Side-chain changes in a nanobody against an XRE-family regulator

The target is a Solirubrobacterales transcriptional regulator with an XRE-family helix-turn-helix domain: MPGRSRHHLDLGEAIRARRRDLGISQEALADRIGIDRTYLSGIERGERNPSYTNLLRIASALRVPFSELQAAAEARSAQKRA

The starting binder is a 118-residue nanobody (VHH): QVQLVESGGGLVQAGGSLRLSCAASRSVLGLLVVGWYRQAPGKQRELVADISTRGRTIYADSVKGRFTIARDNAKNTAYLQMNSLKPEDTAVYYCNAYREFHPEDDLWGQGTQVTVSS

Backbone model:
Amino acid sequence: MPGRSRHHLDLGEAIRARRRDLGISQEALADRIGIDRTYLSGIERGERNPSYTNLLRIASALRVPFSELQAAAEARSAQKRA
Amino acid sequence: QVQLVESGGGLVQAGGSLRLSCAASRSVLGLLVVGWYRQAPGKQRELVADISTRGRTIYADSVKGRFTIARDNAKNTAYLQMNSLKPEDTAVYYCNAYREFHPEDDLWGQGTQVTVSS
Repeated sequence: MPGRSRHHLDLGEAIRARRRDLGISQEALADRIGIDRTYLSGIERGERNPSYTNLLRIASALRVPFSELQAAAEARSAQKRA
Repeated sequence: QVQLVESGGGLVQAGGSLRLSCAASRSVLGLLVVGWYRQAPGKQRELVADISTRGRTIYADSVKGRFTIARDNAKNTAYLQMNSLKPEDTAVYYCNAYREFHPEDDLWGQGTQVTVSS
């Protein structure tokens, strides 16, 4: 499984946090963007390397521009180093 | 400039049904993701349901199986059918719409009150 870098882990955590804030299940989000729930679960755990197009679809369904998800991921990385 | 107008709210007893409507001021609703949010007093606004331009839906877990979102692009209107209503569904319901990939440029209606009595 490509993935499991710090970047994939931090981005996956940011996606999961935003999804949970909206009260949306993994199944609902996966269905909305047209991917398998297991694949989305892997993205959230940092175990997958999603295409840029899928990241944009995820961000759109989560009601944020992708730059905000990336900023949240970077904030998580900075907190781990502090 | 596009405006969204909600209607169909009101007072209903628990177990009852209501249908909310969201009409756009221009015939562009088919180009937008359309959804419903609600806000109860003292609580944060929360997603209830939305429907993409391709008809794919999201429902909040708390309403899944009871609420149905639909769009009628020919009538430039989206609907939220709310069945088996509970007192905890009491809130102001807002229509929201945005172009896919530009959720920051969204439109909001002014809201319609739904009150569910026990």

Numbering is sequential along each chain, not by an antibody scheme. Every structure and effect on binding here comes from a prediction model, not a laboratory measurement.

The site spans two stretches of target helix and loop, around R32 and R63. Binder D50 forms salt bridges with both arginines. Nearby CDR2 residues lie against target I24 and R32, while CDR3 and framework Y37 cover the region around target S60 and R63. Each variant is built on, and compared with, the best design so far, called the parent sequence.

With I58->L in CDR2, the binder is predicted to grip the target far better. Isoleucine rests against target I24 and R32, and leucine reaches A28 as well. Binder D61 gains a backbone hydrogen bond with target G23 and contact with I24, while binder S52 eases off target R32. Moving the side-chain branch away from the backbone may let this region seat better. This variant becomes the parent sequence.

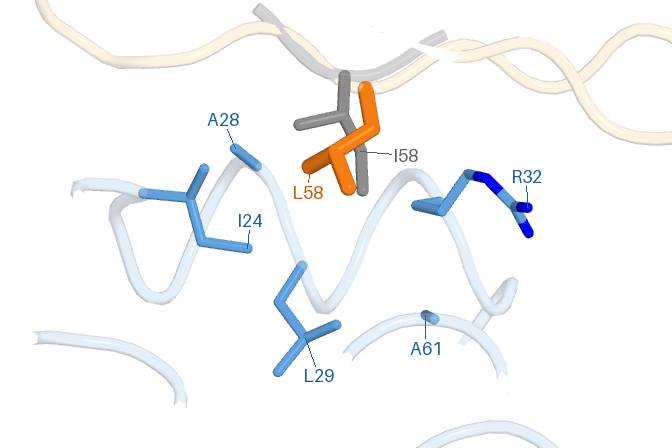
I58->L beside target I24, A28 and R32, with the old side chain gray, the new one orange and target residues blue. In every panel, a dashed line is a polar contact in that particular model; the text counts only contacts that most of the models share.

Applied to this binder, L58->I/D106->S is predicted to be highly detrimental. Position 58 loses target A28, and serine in CDR3 gives up a salt bridge to target R63, although binder D50 gains one. Undoing the leucine plausibly explains much of the loss.

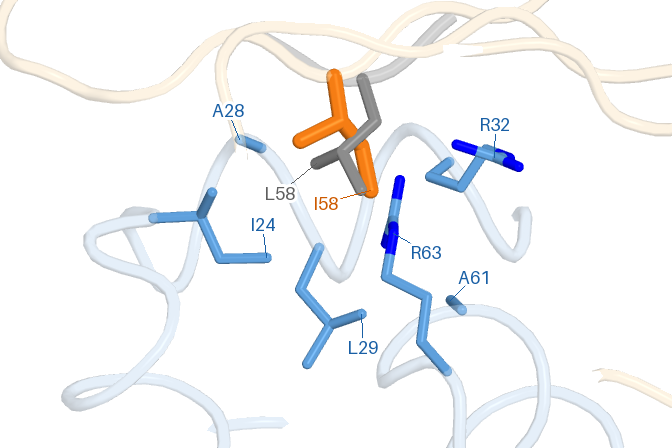
L58->I beside target I24, A28 and R32.

When Y59->H/E100->D is introduced, the modelled complex is tighter. CDR2 position 59 only grazes target I24 and A28 either way. In CDR3, glutamate hardly meets target S60, whereas the shorter aspartate hydrogen-bonds to it. Binder D50 also takes over from D106 in pairing with target R63, while packing on target A28 and P65 is lost. The new hydrogen bond may help, but neither change is tested alone. Both are carried forward.

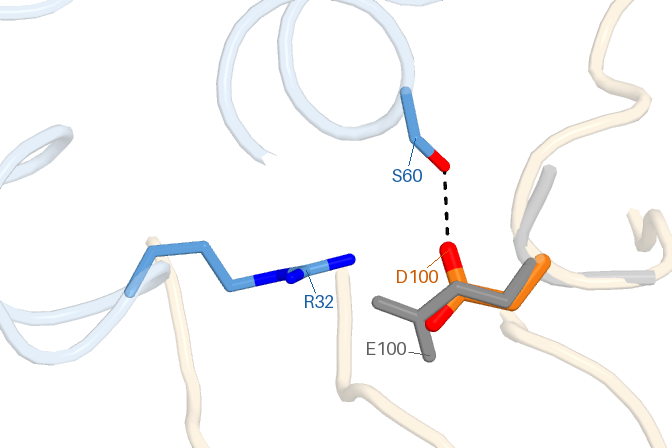
E100->D with target R32 and S60.

Against the parent sequence, S52->N/R56->Y in CDR2 is expected to lose on binding. Asparagine settles against target R32, and tyrosine spreads over target R32, I33 and G34, but the binder arginine's hydrogen bond to the target D31 backbone disappears. Broader packing apparently does not compensate.

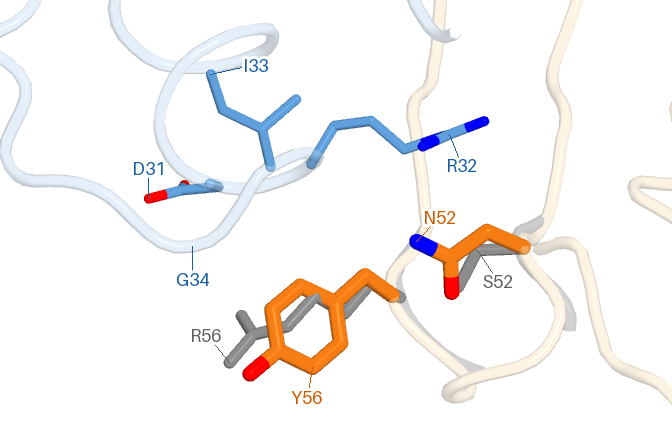
S52->N/R56->Y near target D31, R32, I33 and G34.

Carrying R56->D, the binder is predicted to be much weaker than the parent sequence. Aspartate still touches target R32 but cannot donate a hydrogen bond to the target D31 backbone. Its negative charge may also be unwelcome near that acidic residue.

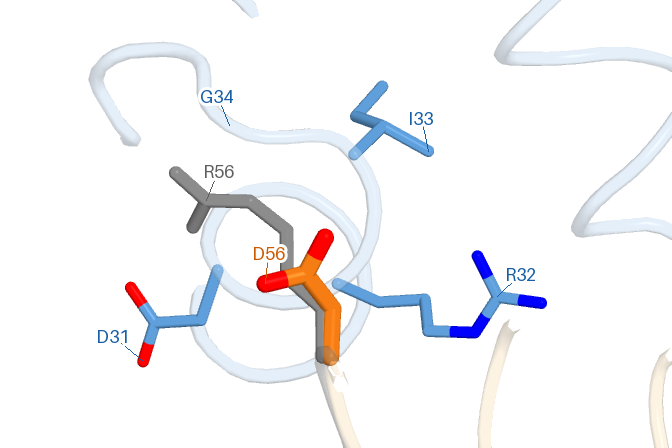
R56->D near target D31 and R32.

With S52->V/R56->P, the computed grip is far worse. The model cannot place the binder reliably, so the new contacts are unknown. Proline lacks arginine's hydrogen-bond donors, and either change could distort CDR2.

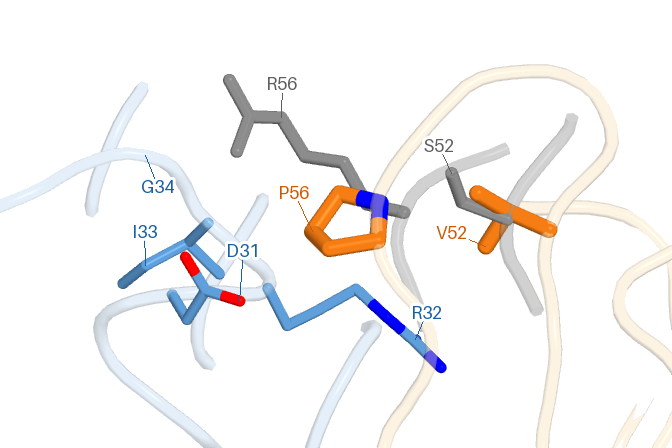
S52->V/R56->P alongside target D31 through G34.

The pair L58->I/D100->I is predicted to harm binding severely, and no dependable complex emerges. It restores the less favored isomer at 58 and removes the carboxylate that bonds to target S60, so both changes may contribute.

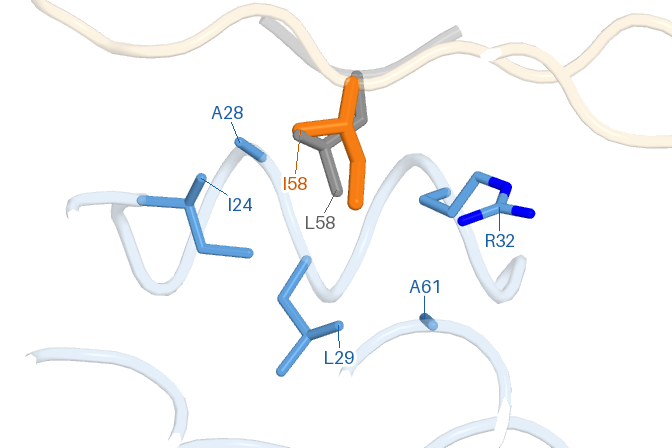
L58->I near target I24, L29 and R32.

When D105->E is introduced in CDR3, predicted binding is about the same. Neither acid makes lasting contact with the target, so the extra length presumably has nothing to act on. The parent sequence keeps D105.

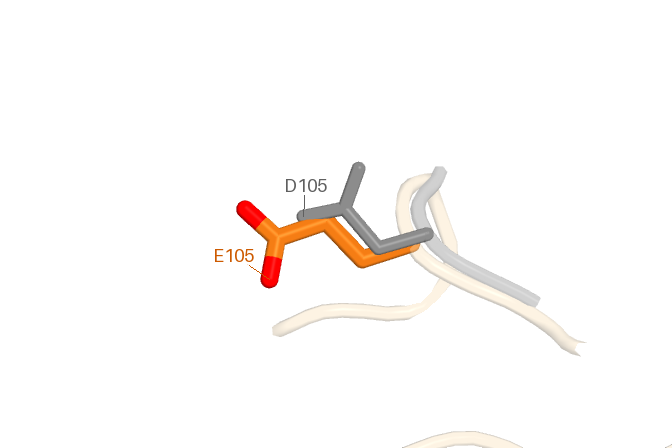
D105->E, with no target residue close enough to draw.

Against the parent sequence, G35->V/H59->F is expected to lose on binding. Before and after, CDR1 position 35 only skims target R63, and position 59 remains peripheral. However, binder Y37 loses its hydrogen bond and packing with target R63, and binder D61 loses its bond to the target S25 backbone. The added bulk may act indirectly, by displacing neighbors.

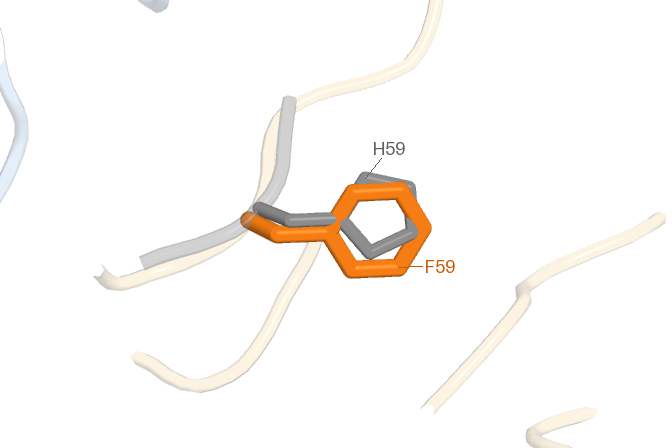
H59->F, with no target residue within drawing range.

Carrying S52->K/D100->Q, the nanobody is predicted to be a far weaker binder. Its placement is uncertain, leaving only chemical inference: lysine brings a long, positive side chain near target R32, and glutamine may not reproduce aspartate's bond to target S60.

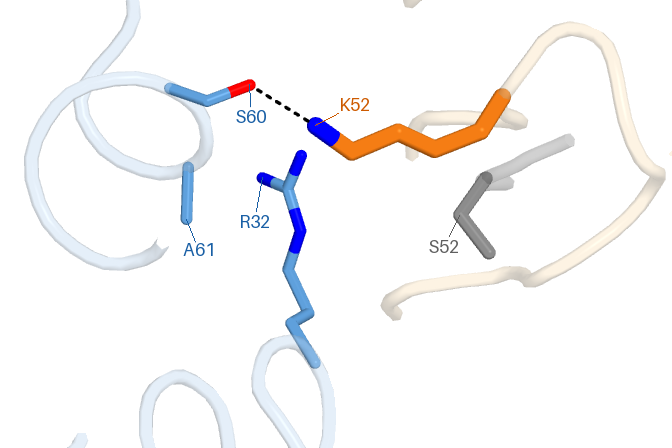
S52->K with target R32, S60 and A61.

With L58->F/F101->W, the binder is predicted to hold the target far less well. In the parent sequence, L58 lies against target I24 and R32, while F101 in CDR3 rests on target L56 and R57 and bonds to target S60 through its backbone. Both replacements are larger and may overfill these spots, but the model offers no trustworthy arrangement to confirm it.

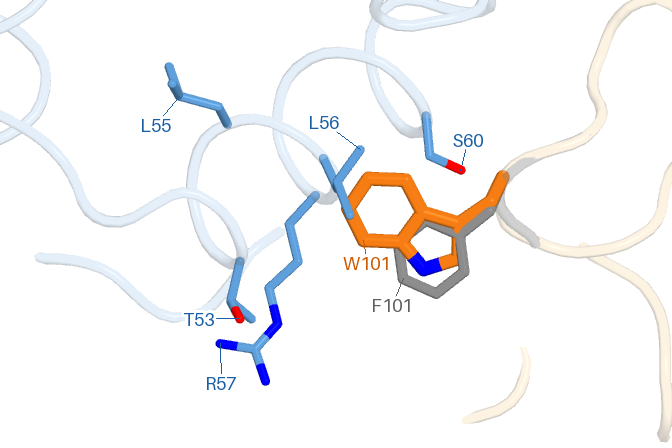
F101->W laid onto the earlier design's pose, near target L56, R57 and S60.

Applied alone, S52->L is predicted to be highly detrimental to binding. Serine only brushes target R32, yet leucine leaves the binder without a settled position on the target. A position with little contact may still be unable to accommodate a large hydrophobic group.

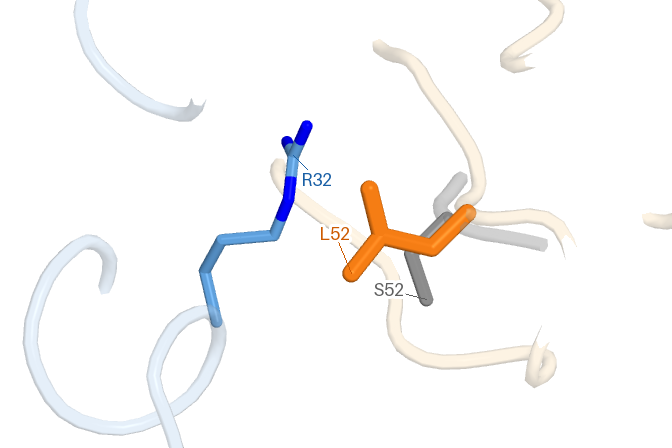
S52->L beside target R32.

When L58->V/F101->I is introduced, the modelled complex is much weaker. Valine keeps the contacts with target I24 and R32 and adds A28. Isoleucine keeps the backbone hydrogen bond to target S60 but loses the ring's packing on target L56 and R57. That loss is a plausible cause, though valine may share the blame, since it branches close to the backbone like the original I58.

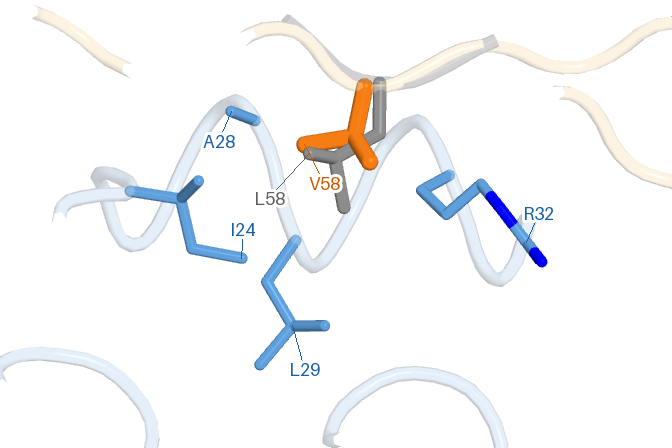
L58->V beside target I24, A28, L29 and R32.

Against the parent sequence, R56->T is computed to lose on binding. Threonine stays in contact with target R32, but the hydrogen bond to the target D31 backbone is gone, probably because the side chain is too short. Added packing by binder D50 and L58 does not make up the difference. Tyrosine and aspartate lose the same bond, which suggests that arginine's reach and donor groups matter here.

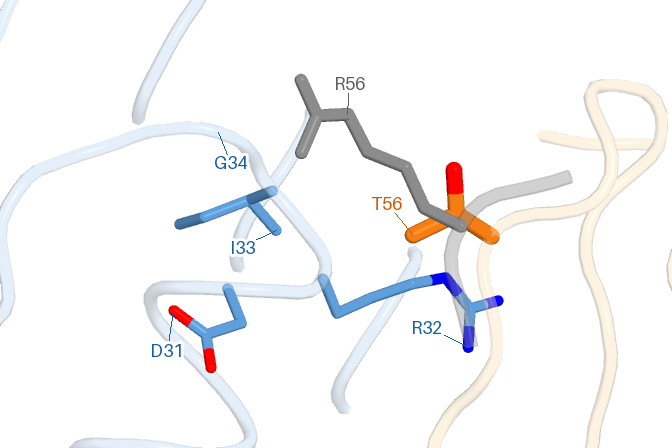
R56->T near target D31, R32, I33 and G34.

Carrying D50->L/Y98->F, the binder is expected to be far weaker than the parent sequence. D50 pairs with target R32 and R63, and Y98 in CDR3 leans on target R63 while hydrogen-bonding to the target S60 backbone. The new contacts cannot be determined, but removing both a carboxylate and a hydroxyl probably leaves polar target groups without partners.

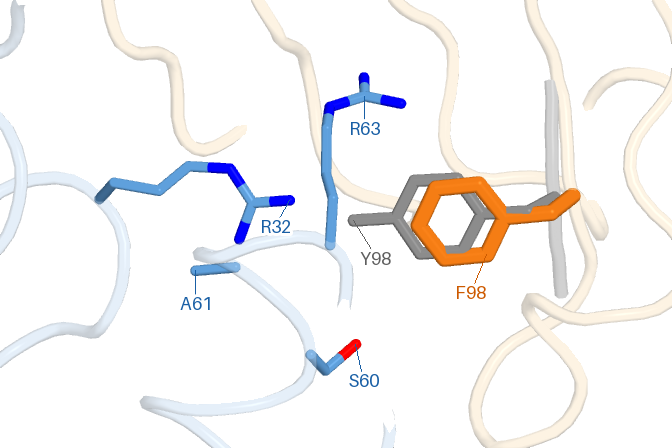
Y98->F laid onto the earlier design's pose, near target R32, S60 and R63.

With D50->T/D100->T, the predicted grip is far worse, and the model finds no convincing way to dock the binder. Threonine is polar but uncharged, so it cannot replace the salt bridges from position 50 to target R32 and R63, and it may miss the bond from position 100 to target S60. Losing two acids plausibly suits this arginine-rich surface poorly.

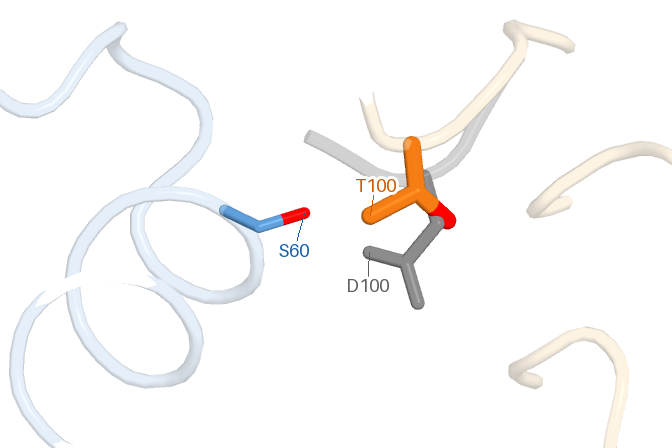
D100->T laid onto the earlier design's pose, beside target S60.

Applied to this binder, R54->K/H59->E in CDR2 is predicted to be beneficial for binding. Neither arginine nor lysine at 54 holds a steady contact, and glutamate at 59 only grazes target I24 and A28, as histidine does. The contacts do not explain the gain. A more negative binder might complement the target's arginines at a distance, but that is conjecture. Both changes enter the parent sequence.

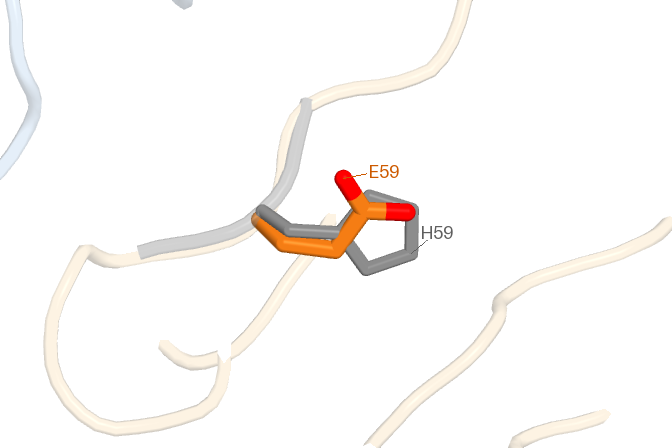
H59->E, with no target residue near enough to be shown.

When S52->N/H102->Y is introduced, the computed complex is about as tight as before. Asparagine turns serine's glancing contact with target R32 into packing and a hydrogen bond to its backbone, while CDR3 position 102 has no lasting target contact with either side chain. An extra hydrogen bond need not bring a net gain, perhaps because the groups involved must give up water to form it. The parent sequence is unchanged.

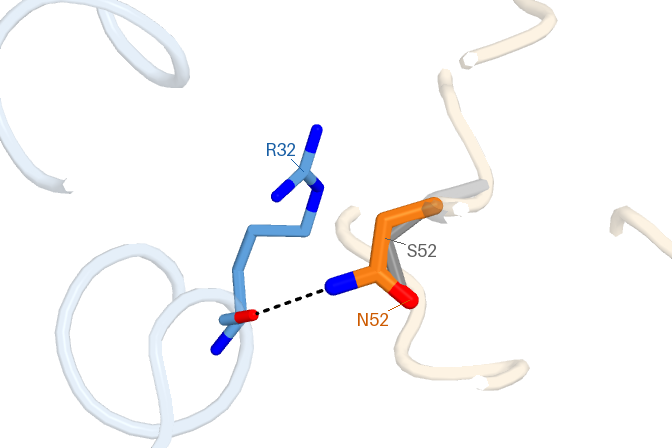
S52->N beside target R32.

The best design overall carries R54->K/I58->L/Y59->E/E100->D relative to the start. It is predicted to bind far better than the starting nanobody, with a confidently modelled interface, and its sequence is: QVQLVESGGGLVQAGGSLRLSCAASRSVLGLLVVGWYRQAPGKQRELVADISTKGRTLEADSVKGRFTIARDNAKNTAYLQMNSLKPEDTAVYYCNAYRDFHPEDDLWGQGTQVTVSS

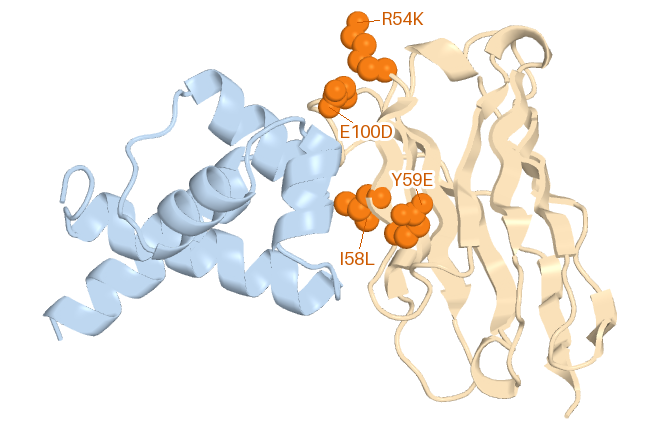
The whole final complex, with the target pale blue, the binder pale orange and the side chains that differ from the start as orange spheres.

Against this target, the predictions favor an acidic, polar center with well-fitted hydrophobic side chains on either side. Binder D50 pairs with target R32 and R63, binder Y37 and N96 add hydrogen bonds to target R63, and binder Y98 and the short acid D100 bond to target S60. On one flank, they favor leucine at 58 against target I24 and R32, with binder D61 engaging the target loop from G23 to S25, and arginine at 56 reaching the target D31 backbone. On the other, they favor keeping the F101 ring on target L56 and R57, with binder P103 against target R63 and V64. The evidence is clearest for L58 and R56, which are changed singly; the preferences at 50, 98, 100 and 101, and the peripheral K54 and E59, rest on paired changes. The predictions argue against removing the acids at 50 and 100, replacing R56, putting a beta-branched or aromatic residue at 58, resizing F101, or adding hydrophobic bulk at 52, where a small polar side chain appears to fit best.